Researcher: The starting design is a 65-residue minibinder against the archaeal F(420)H(2) dehydrogenase subunit C. How does it sit?

Target: MTTTEELISQVLKGLPVQVKRDRRIFIPVSRNDLIKTVKVLSSELNVKHLSTITARDIGKEIEILYHFLLSGVVITIRTICPKDDPIIDSIVNIFPGAVLYERELNDLLGVVPKGHPDLRRLVLPDDWVGGYPLRKDWKPPQESEE

Starting binder: GKKYKYYPVARIVIIDKDGKAHTFEFPIKSVSEEMFELVKKIAEKLAEQYEDPEIVQVVPFLKPR

Backbone model:
């Protein structure tokens, strides 16, 4: 545990912070609390670096992890959205570096980042109608040849 | 309907002690539960190359060509 981690924990006192191990802080929040949590990182902790966004299908929900870096500490915000209502607020207005990561969430998992400035295909072909390949229940559309 | 060709891949993302994300994507034999377990073991082995690593994504999937 470092003095940096102690200072971060002090600022984050009102949030559901879990210290997973040294230099790793985990903040599981509902999707409704996502934007306010990200704003705390940006405005109260002055976090400037989004390392990546990762996500996975965990059954009835999509789990989304936002990995930030501050002074050698990785801060991960975890949220979820239902697979049958996969809407999450975009964080691009706070962290513009999220723009392409959020397009990938939409492409591969069908997460809809509400308020995204340029939501279009990133990974999949432009004319893709085959669904969301990273979902557990996904089956590839017809691949057989004539 | 559209016709696509697919190949199975694994994606692994590891964050090192400095917060840098390392992404590995490589072909695999199939997208199955057995292969998912193998990919998880590969991710653990890859993580050994980094100080204080955290594996933050492990996913086998079918990628269109």
């Amino acid at each position: 545990m470092t003095t940096t981690e102690e200072l971060i924990s002090q600022v984050l006192k009102g949030l559901p912070v879990q210290v997973k191990r040294d230099r790793r802080i985990f903040i599981p929040v509902s999707r409704n609390d996502l934007i306010k949590t990200v704003k705390v990182l940006s405005s109260e902790l002055n976090v400037k670096h989004l390392s990546t966004i990762t996500a996975r299908d965990i059954g009835k929900e999509i789990e989304i992890l936002y990995h930030f870096l501050l002074s050698g500490v990785v801060i991960t915000i975890r949220t979820i959205c239902p697979k049958d209502d996969p809407i999450i607020d975009s964080i691009v207005n706070i962290f513009p570096g999220a723009v392409l990561y959020e397009r990938e969430l939409n492409d591969l998992l069908g997460v809809v980042p509400k308020g995204h400035p340029d939501l279009r295909r990133l990974v999949l072909p432009d004319d893709w109608v085959g669904g969301y390949p990273l979902r557990k229940d996904w089956k590839p559309p017809q691949e057989s040849e004539e | 309907g559209k016709k696509y060709k697919y190949y199975p891949v694994a994606r692994i993302v590891i964050i090192d002690k400095d917060g840098k994300a390392h992404t590995f994507e490589f072909p695999i034999k199939s997208v199955s539960e057995e292969m998912f377990e193998l990919v998880k073991k590969i991710a653990e082995k890859l993580a050994e190359q980094y100080e204080d690593p955290e594996i933050v994504q492990v996913v086998p999937f079918l990628k269109p060509r």

Modeller: The structures are computed, and every binding verdict is a prediction from a modelled interface, not a measurement. The binder's Val13, Ile15, Val56 and Gln57 lie on target strands around Thr54 and His67. Its Asp52 and Glu54 pair with target Arg24, while its Tyr4 and Tyr6 rest on a target loop carrying Trp128. Each step alters the best binder so far, the template.

Researcher: The binder's helical Glu48 has no steady target contact. Is glutamate 48 to lysine an improvement?

Modeller: Yes, a predicted improvement, and it becomes the template. Lys48 makes no steady contact either, and binder Tyr4 trades target Pro141 for Pro125. The contacts don't explain the gain.

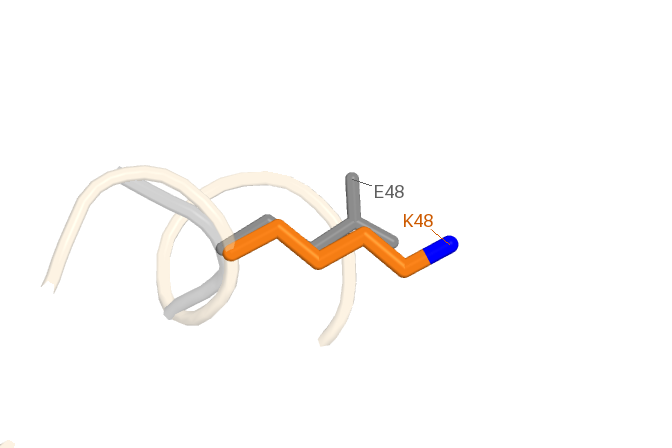
Glutamate 48 to lysine, with no target residue near enough to draw; close-ups show old side chains gray, new ones orange and target residues blue. In every panel, a dashed line is a polar contact in that particular model; some don't hold up in repeat predictions, and the text doesn't count them.

Researcher: Binder Lys2, in a loop, packs against target Asp127 and forms a salt bridge with it. Which binds more tightly, the template or lysine 2 to arginine?

Modeller: The arginine variant, by prediction, so it carries forward. It keeps the packing but shows no salt bridge here, leaving the reason unclear.

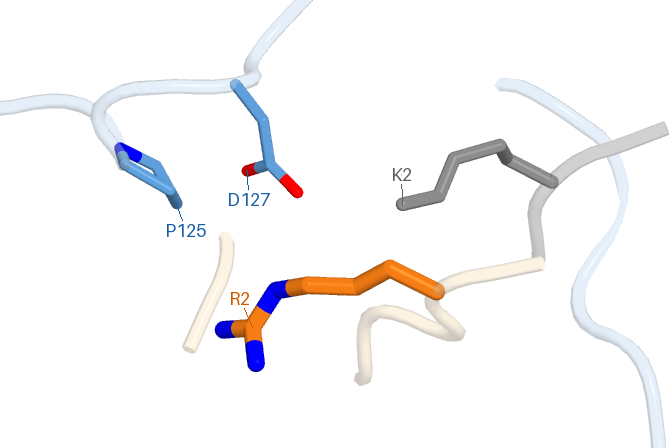
Lysine 2 to arginine by target Pro125 and Asp127, with the old binder overlaid on the new pose.

Researcher: The binder's loop residue Lys17 grazes target Arg23, Arg24 and Gly72, and its Pro60 has no steady contact. Good or bad: lysine 17 to arginine with proline 60 to serine?

Modeller: Good, in the model, and both join the template. Arg17 packs against target Arg23 and makes a backbone hydrogen bond to it despite their like charges, while Ser60 finds no partner. Binder Tyr4 gains a hydrogen bond to target Asp127's backbone, and binder Phe61 reaches target Leu108. Neither replacement can take sole credit.

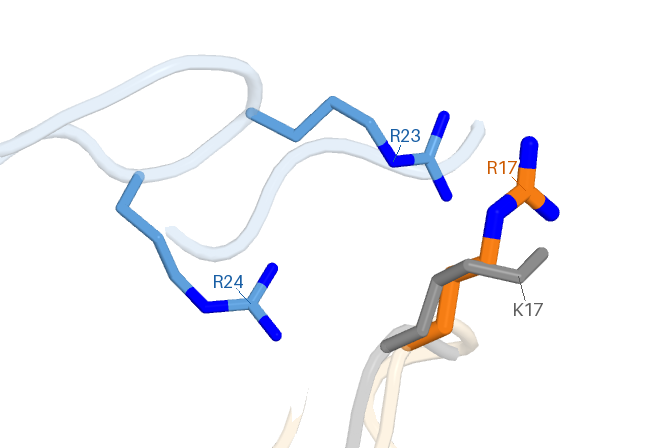
Lysine 17 to arginine beside target Arg23 and Arg24.

Researcher: In the template, Glu54 on the binder's third strand forms salt bridges with target Lys20 and Arg24. What does glutamate 54 to glutamine do to affinity?

Modeller: It lowers predicted affinity sharply. Gln54 holds no steady contact, and binder Tyr6 loses target Trp138 and Pro140. Glutamine is similar in size but neutral, so the charge probably matters.

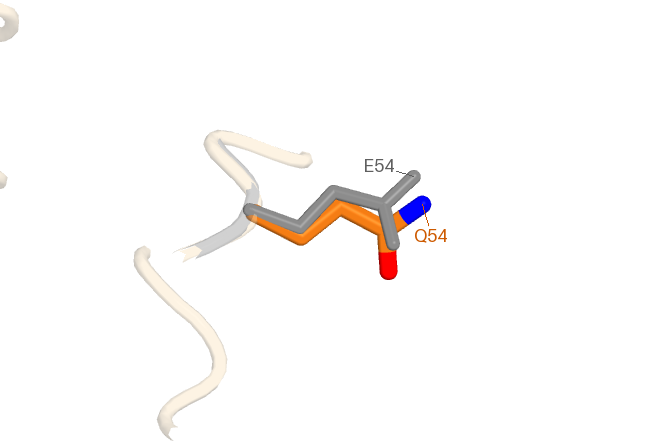
Glutamate 54 to glutamine, with the old binder overlaid on the new pose and no target residue in drawing range.

Researcher: Binder Asp16 just brushes target Arg24. What happens if aspartate 16 to glutamine accompanies glutamate 54 to aspartate, at that salt-bridging position?

Modeller: Predicted binding falls steeply. The pose changes, and neither new residue has a steady contact. Aspartate may be too short to bridge, though the other replacement could be responsible.

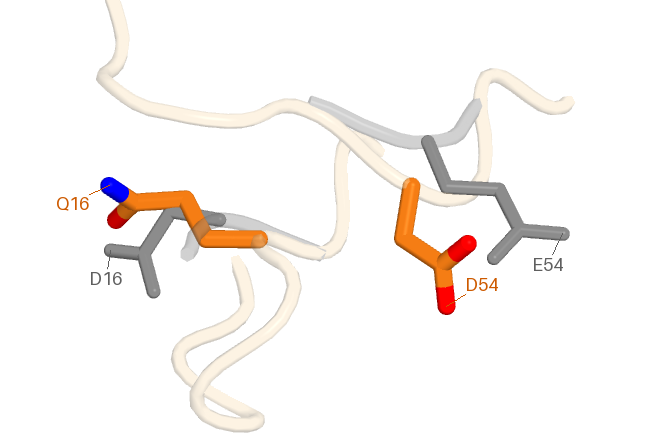
Glutamate 54 to aspartate and aspartate 16 to glutamine, with the old binder overlaid on the new pose and no target residue nearby.

Researcher: Tyr6, on the binder's first strand, nestles against target Trp128, Trp138, Pro140 and Pro141. Does binding improve with tyrosine 6 to phenylalanine plus glutamate 54 to lysine?

Modeller: No, it is predicted to decline greatly. The binder sits differently, with neither residue in steady contact. Lysine facing the target's Lys20 and Arg24 would plausibly be repelled, so this says little about phenylalanine alone.

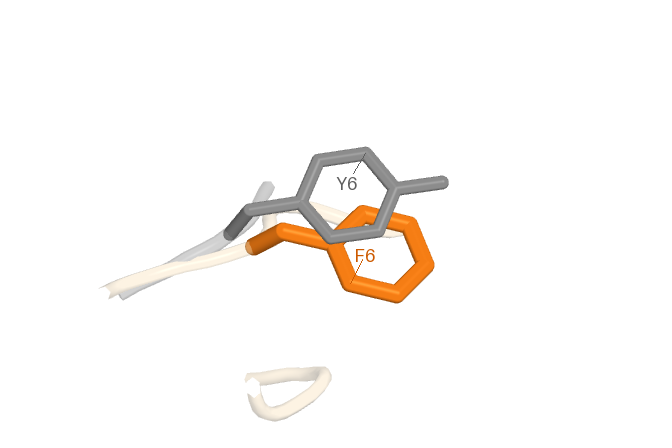
Tyrosine 6 to phenylalanine, with the old binder overlaid on the new pose and no target residue close enough to show.

Researcher: At that same tryptophan and proline patch, is tyrosine 6 to asparagine an improvement?

Modeller: No, the prediction is far worse, and no reliable pose emerges. A small polar amide probably cannot replace a ring lying against those nonpolar surfaces.

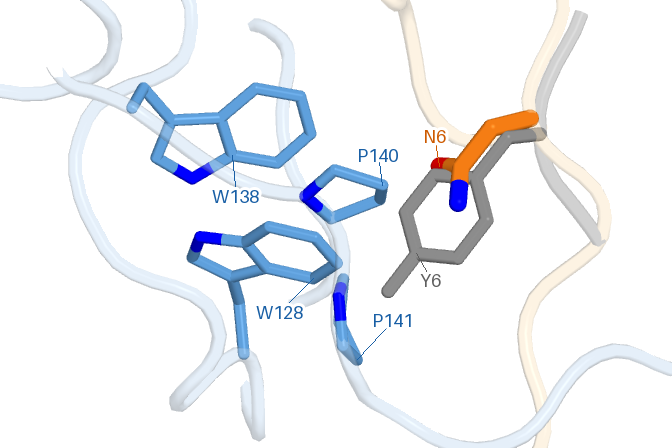
Tyrosine 6 to asparagine with target Trp128, Trp138, Pro140 and Pro141.

Researcher: Binder Asp16 and Lys63 only skim target Arg24 and Val123, respectively. Which binds better, the template or aspartate 16 to tyrosine with lysine 63 to glutamine?

Modeller: The template, by a wide predicted margin. The pose shifts and neither newcomer makes steady contact. Both variants lacking Asp16 change pose, hinting that it helps near the target's arginines, but neither isolates it.

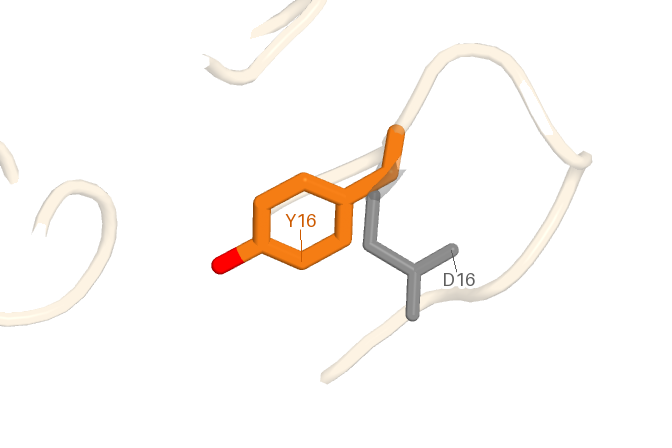
Aspartate 16 to tyrosine, with the old binder overlaid on the new pose and no target residue within range.

Researcher: The binder's loop residue Tyr4 lies against target Pro125 and Trp128 and hydrogen-bonds to Asp127. Good or bad: tyrosine 4 to isoleucine?

Modeller: Very bad, as modelled, with no dependable pose. Isoleucine lacks both the flat ring and the hydroxyl, and this site likely uses both.

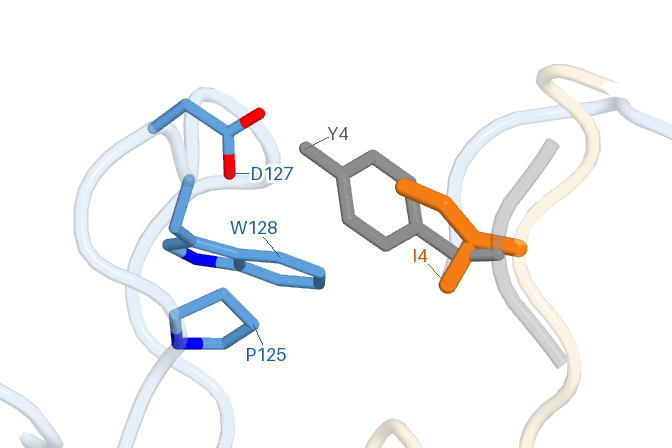
Tyrosine 4 to isoleucine near target Pro125, Asp127 and Trp128.

Researcher: Binder Arg2 now forms a salt bridge with target Asp127, and the backbone of binder Pro53 hydrogen-bonds to target Arg21. What does arginine 2 to lysine with proline 53 to glycine do?

Modeller: It greatly lowers expected affinity. Both interactions survive, and binder Ile15 gains a backbone bond to target Arg24. However, binder Asp52 loses its salt bridge to Arg24, and binder Phe61 leaves target Leu108. Glycine may loosen the loop, but lysine also trailed arginine earlier, so both could contribute.

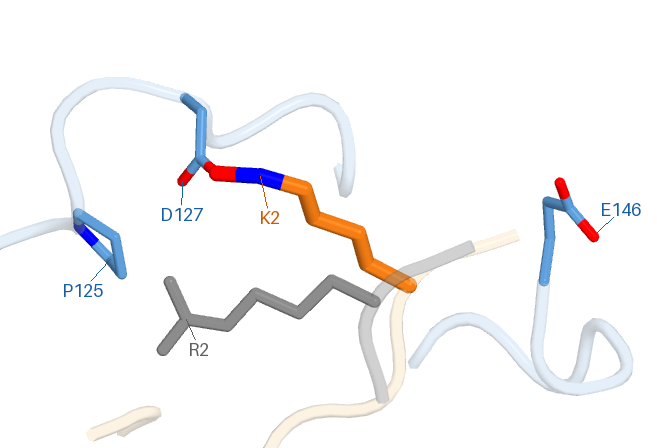
Arginine 2 to lysine with target Pro125, Asp127 and Glu146.

Researcher: Phe61, on the binder's third strand, contacts target Leu108, Pro133 and Leu134. What happens with phenylalanine 61 to methionine, plus arginine 2 to histidine opposite target Asp127?

Modeller: Computed binding drops a long way. Met61 keeps only Leu134, and His2 hardly reaches Asp127. Lost hydrophobic coverage, lost charge pairing or both could explain it.

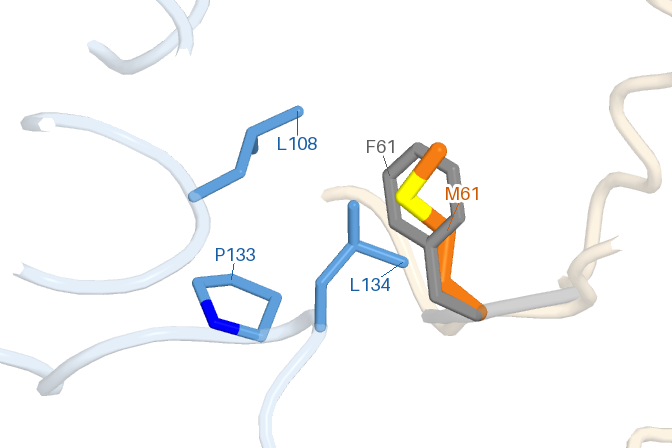
Phenylalanine 61 to methionine against target Leu108, Pro133 and Leu134.

Researcher: Binder Gly1 shares a backbone hydrogen bond with target Glu146. Does glycine 1 to isoleucine improve binding?

Modeller: No, it is predicted to be on a par, and the template stays. Ile1 packs against Glu146 instead. Contacts between chain ends probably count for little.

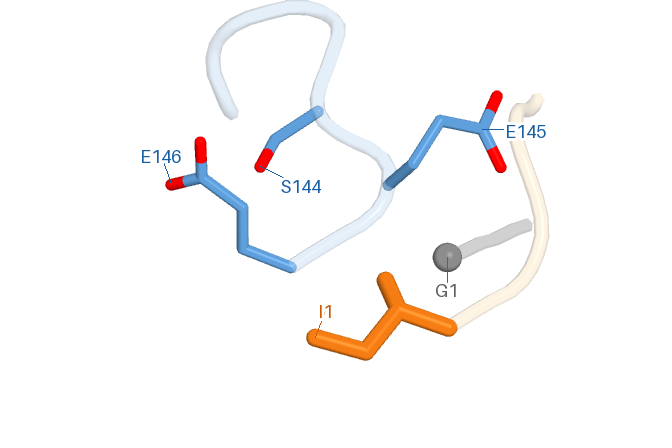
Glycine 1 to isoleucine beside target Ser144, Glu145 and Glu146.

Researcher: The binder's helical Leu38 has no steady contact, and its Val59, on the third strand, rests on target Leu134. Is leucine 38 to glutamate with valine 59 to alanine an improvement?

Modeller: Yes, a predicted improvement, and both enter the template. Glu38 has no steady partner, and Ala59 only grazes Leu134. Binder Tyr4 loses its bond to target Asp127's backbone, and binder Asp52 its salt bridge to target Arg24. The contacts explain neither the gain nor which replacement supplies it.

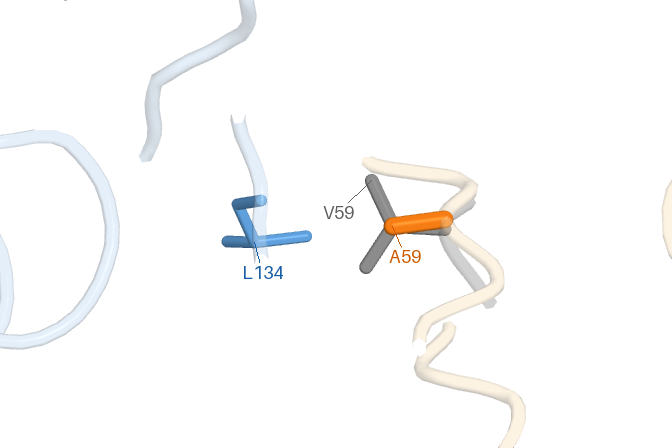
Valine 59 to alanine next to target Leu134.

Researcher: Binder Tyr6 still lies against target Trp128, Trp138, Pro140 and Pro141. Which binds more tightly, the template or tyrosine 6 to tryptophan?

Modeller: The template is predicted to, by far. Trp6 touches the same residues, so contacts alone give no reason. Perhaps the site needs tyrosine's particular shape or its hydroxyl.

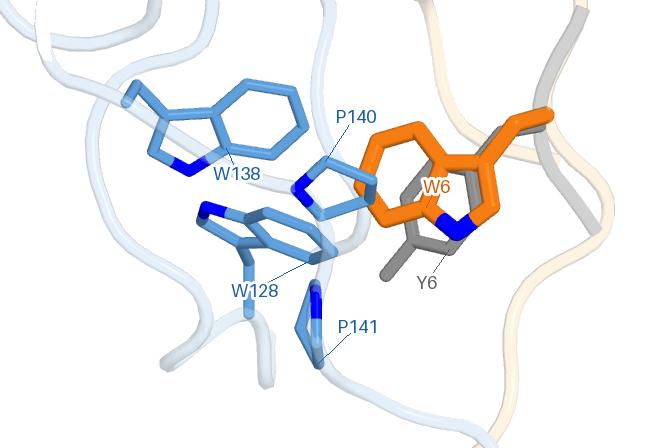
Tyrosine 6 to tryptophan among target Trp128, Trp138, Pro140 and Pro141.

Researcher: Gln57, on the binder's third strand, packs against target Thr54 and hydrogen-bonds to target Ala55's backbone. Good or bad: glutamine 57 to threonine?

Modeller: Bad, by prediction. Thr57 scarcely meets Thr54 and seems too short to reach Ala55. Binder Val56 also loses its backbone bond to Thr54, and binder Ile15 slips off target Val74.

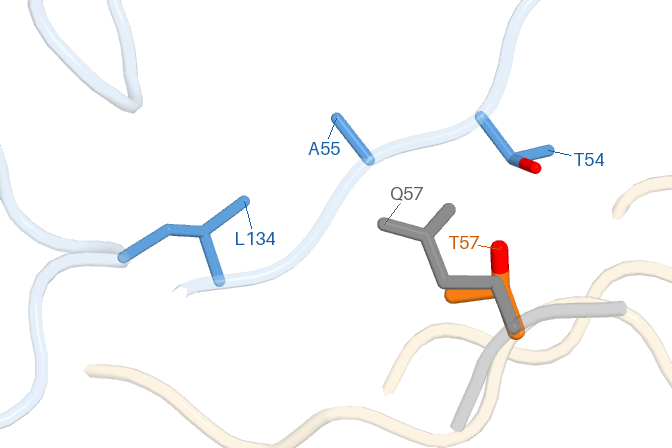
Glutamine 57 to threonine with target Thr54, Ala55 and Leu134.

Researcher: Binder Arg17 has packing and a backbone bond with target Arg23. What does arginine 17 to histidine do to affinity?

Modeller: Nothing meaningful in the model, so arginine stays. His17 keeps both interactions, adds a hydrogen bond and avoids the like-charge pairing, while binder Asp52 regains its salt bridge to target Arg24. Better-looking contacts need not raise predicted affinity.

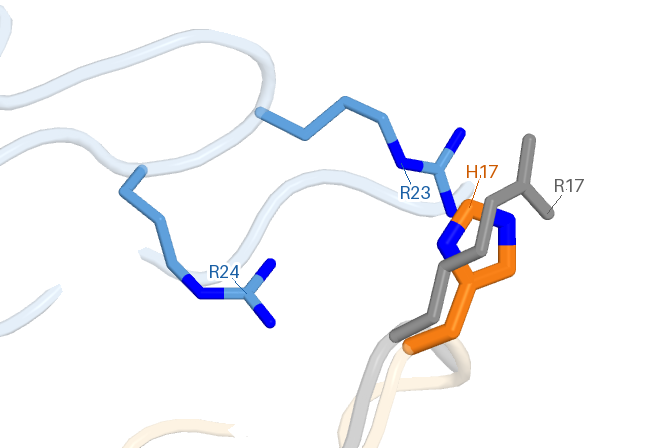
Arginine 17 to histidine beside target Arg23 and Arg24.

Researcher: Binder Val56 packs against target His67 and bonds through its backbone to target Thr54. What happens with valine 56 to arginine, plus tyrosine 6 to valine at the tryptophan patch?

Modeller: Predicted binding decreases drastically, leaving no trustworthy pose. Losing the ring might suffice, though a long, charged arginine could also disturb the strand contact.

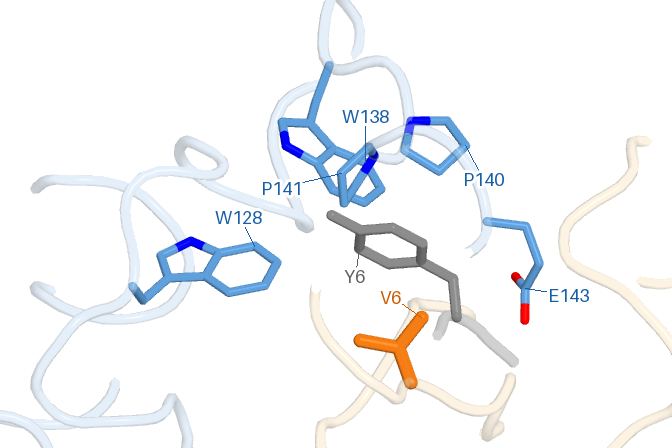
Tyrosine 6 to valine with target Trp128, Trp138, Pro140, Pro141 and Glu143.

Researcher: The binder's loop residue Lys3 has no steady contact. Does lysine 3 to methionine improve binding?

Modeller: No, modelled binding is about level, and lysine stays. Met3 touches target Gln142, probably too peripheral to matter.

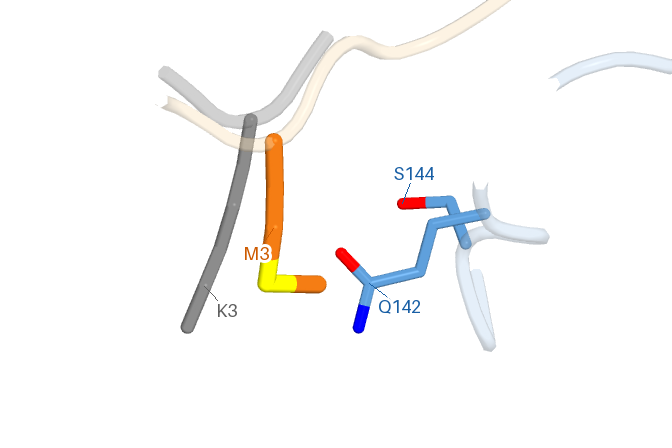
Lysine 3 to methionine near target Gln142 and Ser144.

Researcher: Which design is best overall?

Modeller: The template with Arg2, Arg17, Glu38, Lys48, Ala59 and Ser60. It is predicted to bind far better than the start, with a confidently modelled interface.

Final binder: GRKYKYYPVARIVIIDRDGKAHTFEFPIKSVSEEMFEEVKKIAEKLAKQYEDPEIVQVASFLKPR

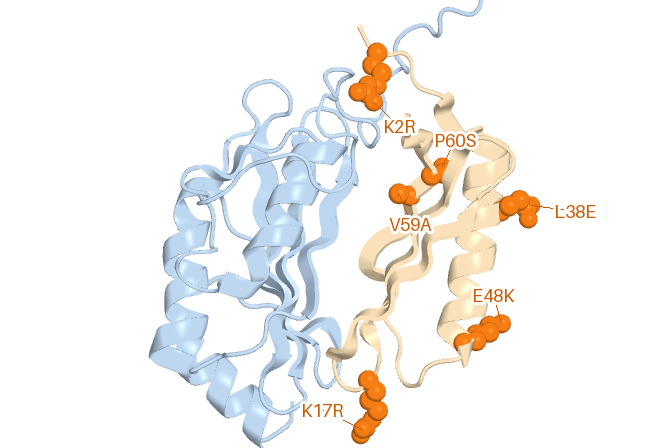
The final complex, target pale blue and binder pale orange, with side chains that differ from the start as orange spheres.

Researcher: What does this target want from a binder?

Modeller: The predictions favor tyrosines at binder positions 4 and 6 against the target's tryptophan and proline loop, Glu54 facing target Arg24, and Gln57 reaching target Ala55's backbone. Arginine is preferred at binder position 2, beside target Asp127. The case for keeping the binder's Asp16, Pro53, small hydrophobic Val56 and aromatic Phe61 is weaker, resting on paired replacements.

They disfavor neutralizing binder position 54, shortening 57, making 4 aliphatic, or putting a small polar or larger aromatic residue at 6. Binder positions 1, 3 and 17 look tolerant, and some predicted gains, like that from Lys48, arise away from any steady contact.